Engineer: The target is the nucleotide exchange factor GrpE from Streptomyces, possibly just one domain of it.

Target sequence: MLTALLPVLDAVDRACEHEPITPGLKDITSTLETQLATLGMREVGEEGEKFDPTRHEAVTHHLDTTARHLTCTKVLRSGYRLGDRLLRPAYVEVTGPPPADGQPGPERTTGGRQPG

Starting minibinder: NSNSSFSYTEVIIIKAILLALLALARRMVERVREEGGPESEREFARAFLRAVLDFFRSIYEKYGPENSDLGRFLAEMIERMEELVEEIEELLN

Computed backbone of the complex, before any changes:
Amino acid sequence: MLTALLPVLDAVDRACEHEPITPGLKDITSTLETQLATLGMREVGEEGEKFDPTRHEAVTHHLDTTARHLTCTKVLRSGYRLGDRLLRPAYVEVTGPPPADGQPGPERTTGGRQPG
Amino acid sequence: NSNSSFSYTEVIIIKAILLALLALARRMVERVREEGGPESEREFARAFLRAVLDFFRSIYEKYGPENSDLGRFLAEMIERMEELVEEIEELLN
């Protein structure tokens, strides 16, 4: 029933997006994260990290013809793993080069089950 | 503003987080009670409940004395979690 925890963690993330966040509220949410880490639970998805389709789902692709690879430029929803098991991927916006075969078609990344 | 302990909005957010964690803990205990489940899932439920209780206690010790409303709310939440931890321990041991 571990996936039932994820909506709670999403609510925490949304609360932390509310500005301005005080040091006290940040401390409380960090304390929660620390306790969950003792269970082997780890957040997946960080701005600036290389896109990895085994851990991330790209929702939006921003074109950058000068980039060498896809980078996660925004995390829309955190992913989570328990130890080595992925509970869910992160939903991300990526920035990077166009699709390999140069087809400019509407590649939509809508959850990883359907190609973009 | 946040110069007193916590703002009104912050207290609402904190209470919502605590209540959501308690509700999830109750559901985990209920699932173990009714279905049993694999050993790994039952052991995780026990570990989760202890982690949540430790979290509640940590927040209570740090912020409870400074905010009587939050402190009383946390004390009640801790009692509810202690009951759940006792129940899961009986179910598994």

What is the site like?

Analyst: It is a mostly helical, hydrophobic surface including Leu5, Val8, Val12, Ile28, Leu32 and Leu39, with polar residues such as Asp27 alongside. The binder's first two helices lie against it. Every structure and outcome here is computed, with nothing measured.

Engineer: The first round is I14L, in binder helix 1. Ile14 rests on the target's Ile28.

Analyst: The modelled interaction gets far weaker, and the binder has no reliable placement. Leucine is equally greasy but branches farther out, so shape probably matters here.

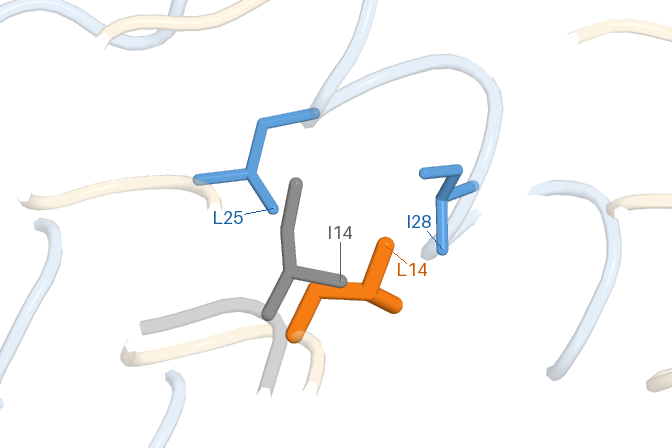
I14L beside target Leu25 and Ile28, with the old side chain gray, the new one orange and target residues blue. Here and below, any dashes link polar atoms that lie close in one sampled model; a bond that most other predictions lack is treated as absent in the text.

Engineer: What about L21D/K62H? Leu21 touches the target's Val8 and Leu32, while Lys62, in helix 2, forms a salt bridge with its Asp27.

Analyst: That is strongly disfavored by the calculation, again without a trustworthy pose. Burying aspartate among hydrophobic groups is probably costly, and mostly neutral histidine replaces lysine poorly, but their effects can't be separated.

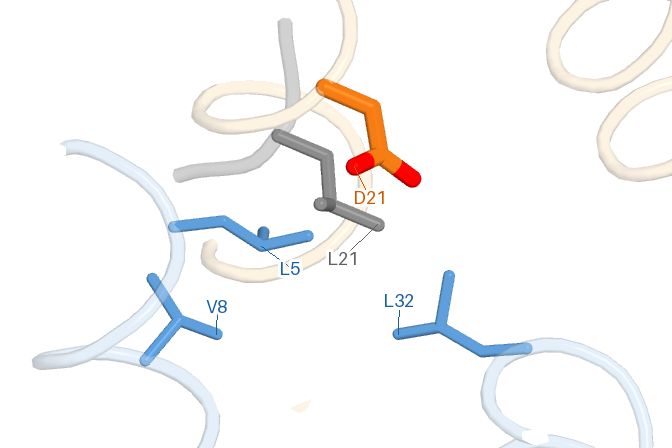
L21D with target Leu5, Val8 and Leu32.

Engineer: Next is S2G/I17M/L24I/A47F. Ser2 has no stable contact. Ile17 meets target Val12, Leu24 meets Ala4 and Leu5, and Ala47 grazes Leu39.

Analyst: The score hardly moves, so the starting design stays. Met17 shifts to target Val8 and Leu32, Ile24 adds Met1, and Phe47 leans on Leu39. Additional contacts need not mean a better interface.

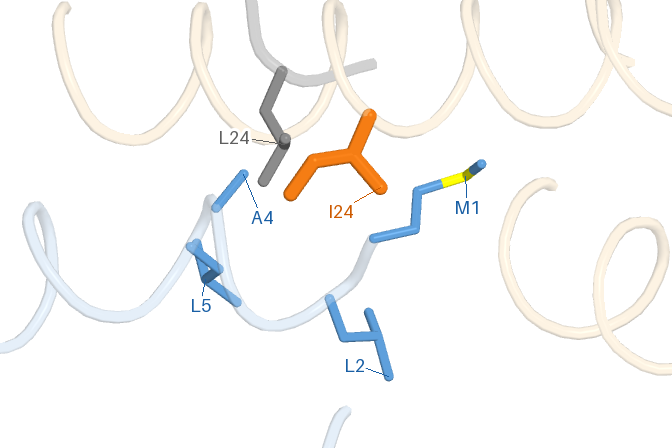
L24I with target Met1, Leu2, Ala4 and Leu5.

Engineer: And E10A? Glu10 touches and hydrogen-bonds to Thr22, in a target loop.

Analyst: The modelled interface improves, and this becomes the working design. Ala10 sits against target Leu25, and the binder's Ser5 gains a backbone hydrogen bond with Gly24. The smaller side chain may let this end settle differently, at least in this design.

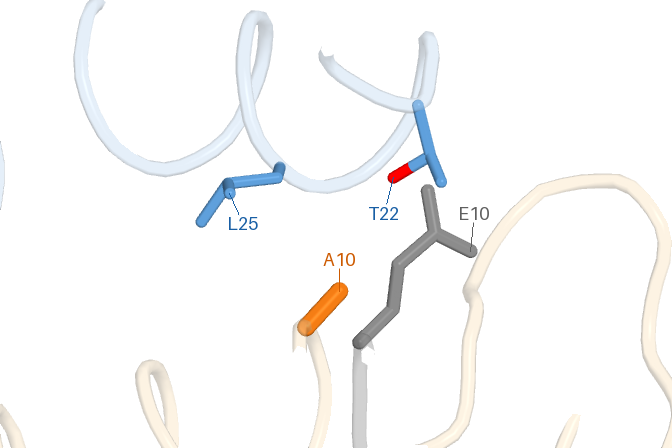
E10A with target Thr22 and Leu25.

Engineer: How does I14L fare on that background, where Ile14 touches both Leu25 and Ile28 of the target?

Analyst: It is far inferior by the score. Leu14 keeps Ile28 but loses Leu25, and the binder's Phe55 loses Gln35. Isoleucine's branching near the backbone seems to suit this spot.

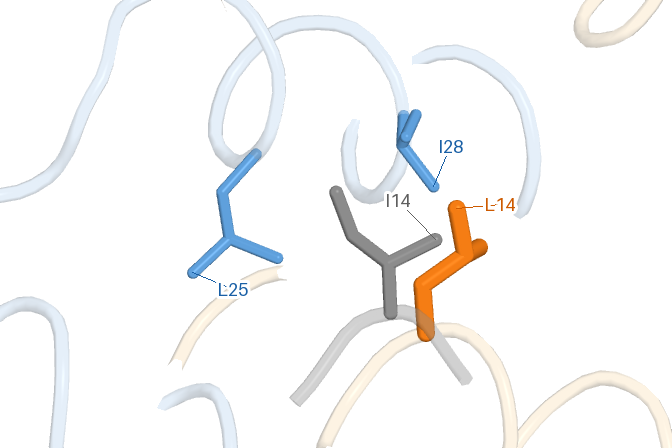
I14L with target Leu25 and Ile28.

Engineer: Then comes F44L, in helix 2. Phe44 reaches the target's Leu2, Leu39 and Leu82.

Analyst: Predicted binding is about the same, and the mutation isn't kept. Leu44 retains only Leu2, while binder Leu24 picks up Ala4 and Ala51 picks up Gln35. The ring appears dispensable.

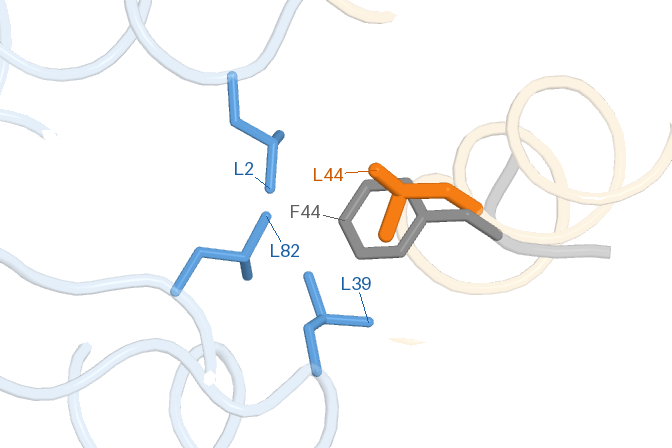
F44L with target Leu2, Leu39 and Leu82.

Engineer: What does I13F do? Ile13 lies against target Ala15 and Leu25.

Analyst: It is expected to hurt, so Ile13 stays. The ring keeps Ala15 but trades Leu25 for Glu19, plausibly a poorer partner for a hydrophobic group.

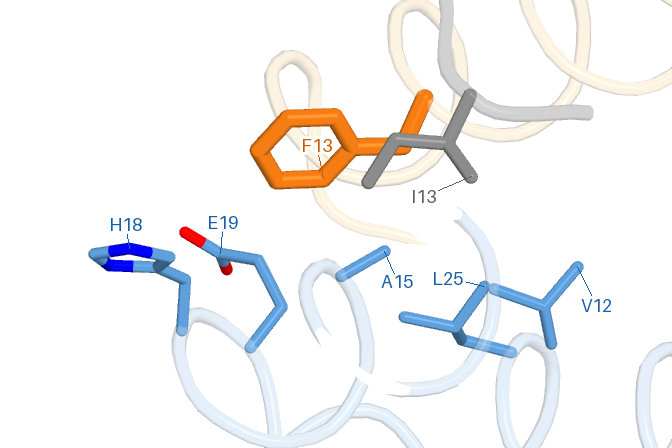
I13F with target Val12, Ala15, His18, Glu19 and Leu25.

Engineer: Consider I17L/M28F/F44L/I59T. On the target, Ile17 touches Val12, Met28 touches Met1, Phe44 touches Leu2, Leu39 and Leu82, and Ile59 touches Ile28.

Analyst: Together they are favored by the calculation, and all enter the working design. Leu17 adds target Leu32, Phe28 adds Leu2, Leu44 keeps just Leu2, and Thr59 still meets Ile28. F44L alone was neutral, so fuller hydrophobic coverage from positions 17 and 28 may contribute, though neither is isolated.

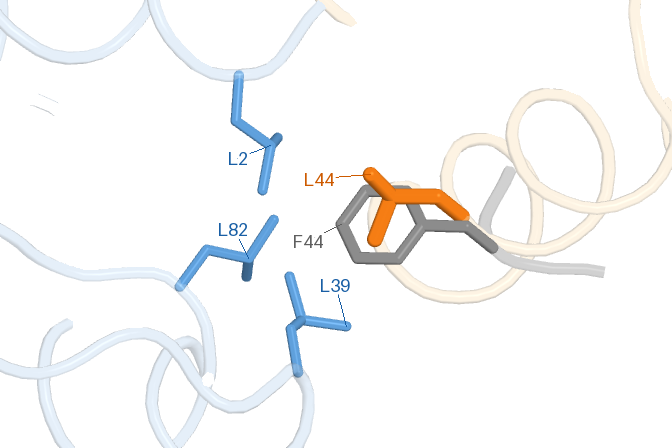
F44L with target Leu2, Leu39 and Leu82.

Engineer: Now L17E/F48Y/K62A/Y63K. Leu17 covers target Val12 and Leu32, and Phe48 covers Leu2 and Leu39. Lys62 pairs with Asp27, while Tyr63 hydrogen-bonds to Asp27 and touches Ile28.

Analyst: The modelled interface deteriorates sharply, leaving no dependable pose. Putting a charge and a hydroxyl into greasy surroundings while removing Asp27's existing partners offers several possible causes.

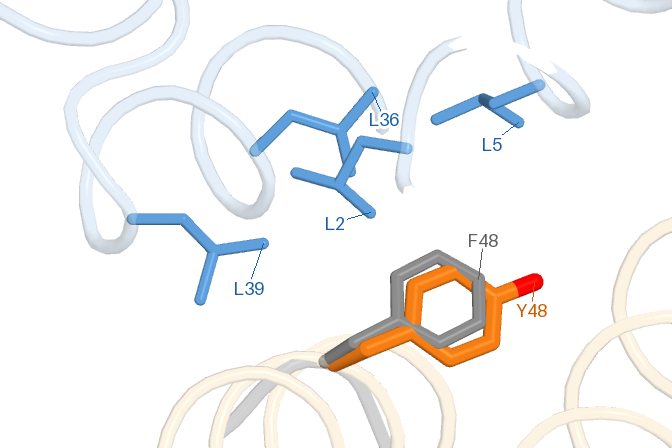
F48Y, with the variant laid onto the earlier design's pose, beside target Leu2, Leu5, Leu36 and Leu39.

Engineer: How about I13Y/F48L? Ile13 contacts target Ala15, Glu19 and Leu25, and Phe48 contacts Leu2 and Leu39.

Analyst: The pair is expected to hurt badly. Tyr13 holds only Ala15, while Leu48 keeps both partners. Tyrosine may fit poorly, or leucine may fill less space than the ring did.

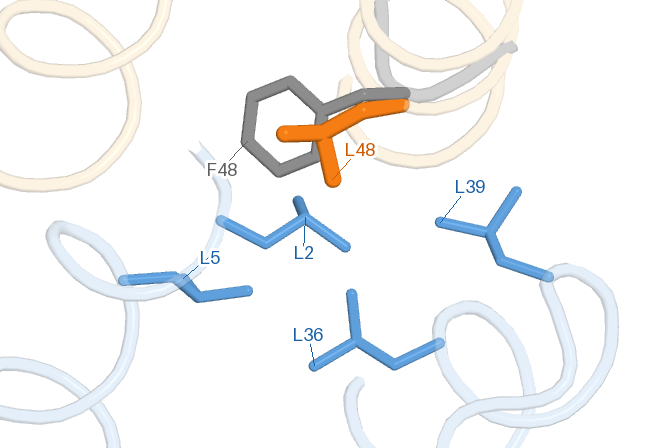
F48L with target Leu2, Leu5, Leu36 and Leu39.

Engineer: E90R reverses a charge in helix 3, where Glu90 has no lasting target contact.

Analyst: The calculation is essentially indifferent, and Glu90 stays. Arginine doesn't engage the target either, which likely explains it.

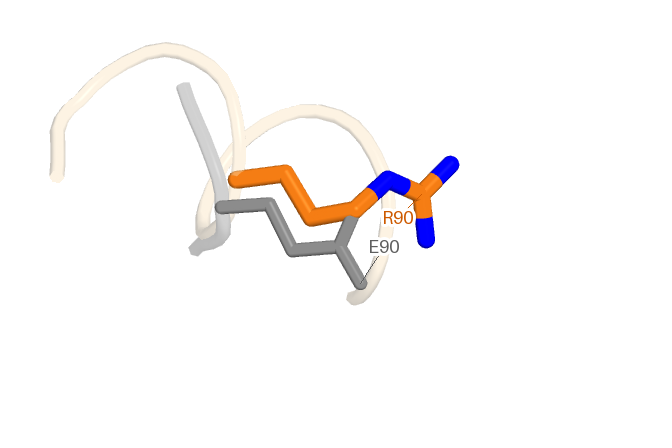
E90R, with no target residue close enough to draw.

Engineer: The next round is F6Y/A20G/A51T/T59L. Phe6, in the binder's opening loop, touches target Gly24 and Ile28. Ala20 meets Val8, Ala51 meets Gln35 and Leu39, and Thr59 meets Ile28.

Analyst: This variant is much inferior by the score. Tyr6 and Gly20 lose their contacts, and binder Leu21 loses Leu32, while Thr51 and Leu59 keep theirs. Lost packing is a plausible cause, and glycine may also loosen the helix.

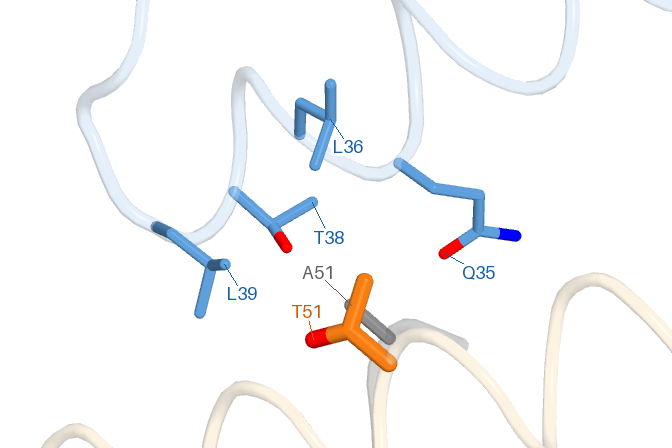
A51T with target Gln35, Leu36, Thr38 and Leu39.

Engineer: And D54A/S58I, in helix 2? Asp54 only brushes target Gln35, and Ser58 brushes Thr31 and Gln35.

Analyst: The modelled interaction gets stronger, and both join the working design. Ile58 rests firmly on Thr31 and Gln35, while Ala54 remains marginal. Isoleucine probably covers the carbon portions of those polar side chains, though removing aspartate could also contribute.

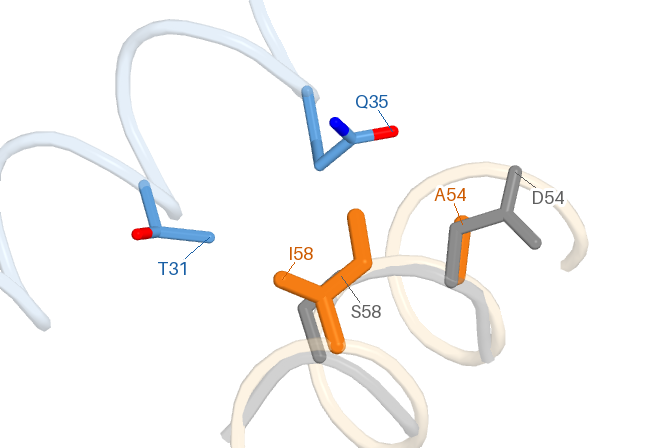
S58I and D54A with target Thr31 and Gln35.

Engineer: What of S5F/A10M/R31Q/F48L? Ser5 makes backbone hydrogen bonds with target Thr22 and Gly24. Ala10 touches Leu25, Arg31 skims Met1, and Phe48 spans Leu2, Leu5, Leu36 and Leu39.

Analyst: The set is disfavored by the calculation. Phe5 disengages, and Leu48 misses target Leu5 and Leu36. Met10 adds Gly24 and Gln31 settles on Met1, but the lost hydrogen bonds and packing seem to outweigh that.

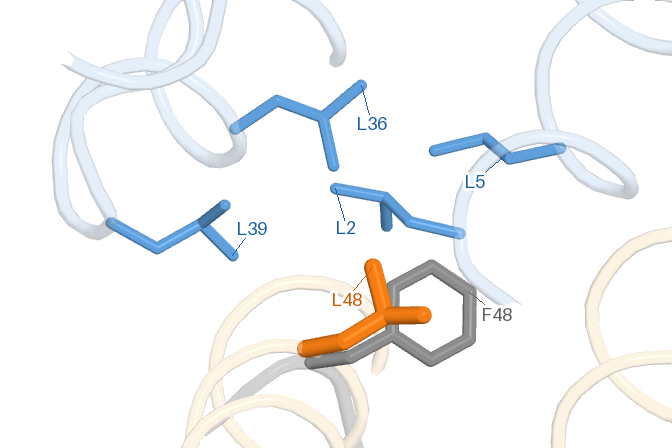
F48L with target Leu2, Leu5, Leu36 and Leu39.

Engineer: Then F6H/F55M. Phe6 lies on target Gly24 and Ile28, and Phe55 on Ile28, Thr31, Leu32 and Gln35.

Analyst: Predicted binding becomes much weaker. His6 has no stable contact, Met55 loses Ile28, and binder Ser5 loses its bond to Gly24. Both rings covered Ile28, so uncovering it may be the shared problem.

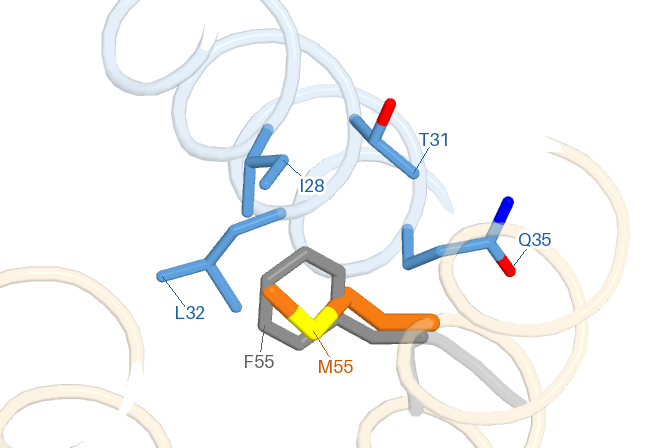
F55M with target Ile28, Thr31, Leu32 and Gln35.

Engineer: What about A25S/E83K, in helices 1 and 3? Neither original residue consistently touches the target.

Analyst: They are about level by the score and aren't adopted. The replacements also stay clear of the target, so little effect is unsurprising.

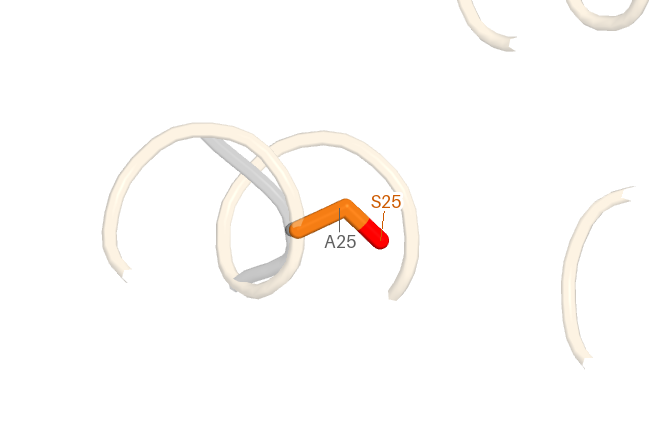
A25S, with no target residue near enough to draw.

Engineer: K62R changes the lysine that forms the salt bridge with target Asp27.

Analyst: It is expected neither to help nor to hurt, and lysine stays. Arg62 preserves the bridge, suggesting that either positive side chain serves.

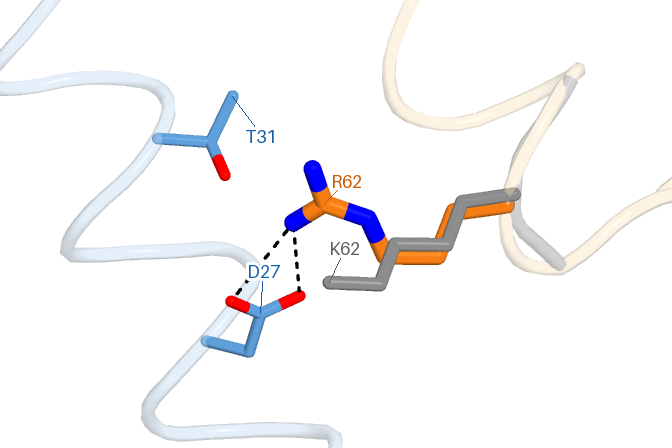
K62R with target Asp27 and Thr31.

Engineer: And A10E/P65A? Ala10 touches target Leu25, while Pro65 has no steady partner.

Analyst: The modelled interface is about as good as before, so neither is kept. Glu10 hydrogen-bonds to Thr22 again, but binder Ser5 loses its bonds to Thr22 and Gly24. These look like alternative ways to hold the target's loop. The contacts don't explain why alanine led earlier and only ties here.

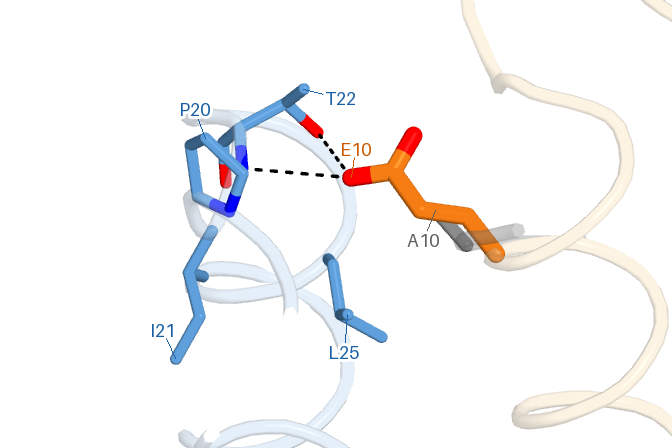
A10E with target Pro20, Ile21, Thr22 and Leu25.

Engineer: What does I13F do on the present working design? Ile13 touches target Ala15 and Leu25.

Analyst: Predicted binding barely changes, and Ile13 remains. This time the ring keeps Ala15 and Leu25 and adds Ala11 and Val12, while binder Ala10 loses Leu25. Its effect apparently depends on whether the surroundings let it reach hydrophobic partners.

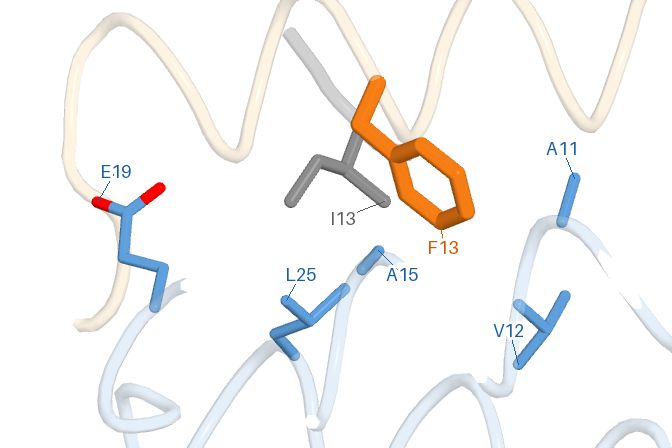
I13F with target Ala11, Val12, Ala15, Glu19 and Leu25.

Engineer: Which design is best overall?

Analyst: The one carrying E10A/I17L/M28F/F44L/D54A/S58I/I59T. It is far superior to the start by the score, with a confidently predicted interface.

Final sequence: NSNSSFSYTAVIIIKALLLALLALARRFVERVREEGGPESERELARAFLRAVLAFFRITYEKYGPENSDLGRFLAEMIERMEELVEEIEELLN

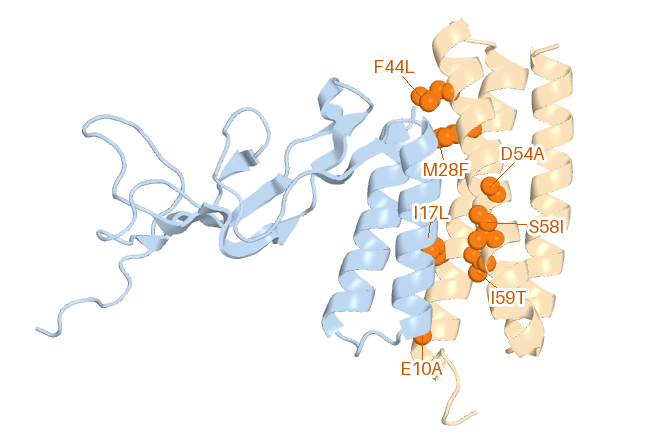
The final complex, with the target pale blue, the binder pale orange and side chains that differ from the start as orange spheres.

Engineer: So what does this target want from a binder?

Analyst: The predictions favor a continuous, closely fitted hydrophobic face. In helix 1, that means isoleucine at 14 against target Leu25 and Ile28, isoleucine at 13, and nonpolar residues at 17, 20, 21, 24 and 28 along the surface from Val12 and Leu32 to Met1.

The favored designs keep Phe6 and Phe55 over target Ile28 and Phe48 among the target's leucines, and the best adds Ile58 over Thr31 and Gln35, although these were only changed in combinations. Position 44 accepts leucine or phenylalanine. At the rim, the models support lysine or arginine at 62 and tyrosine at 63 for Asp27, plus Ser5 with Ala10 beside the target's loop, where Glu10 can also serve.

They argue against leucine at 14 and, less cleanly, against charges at 17 or 21, more polar rings at 6 or 13, and smaller side chains at 48 or 55. Changes away from the interface make little predicted difference.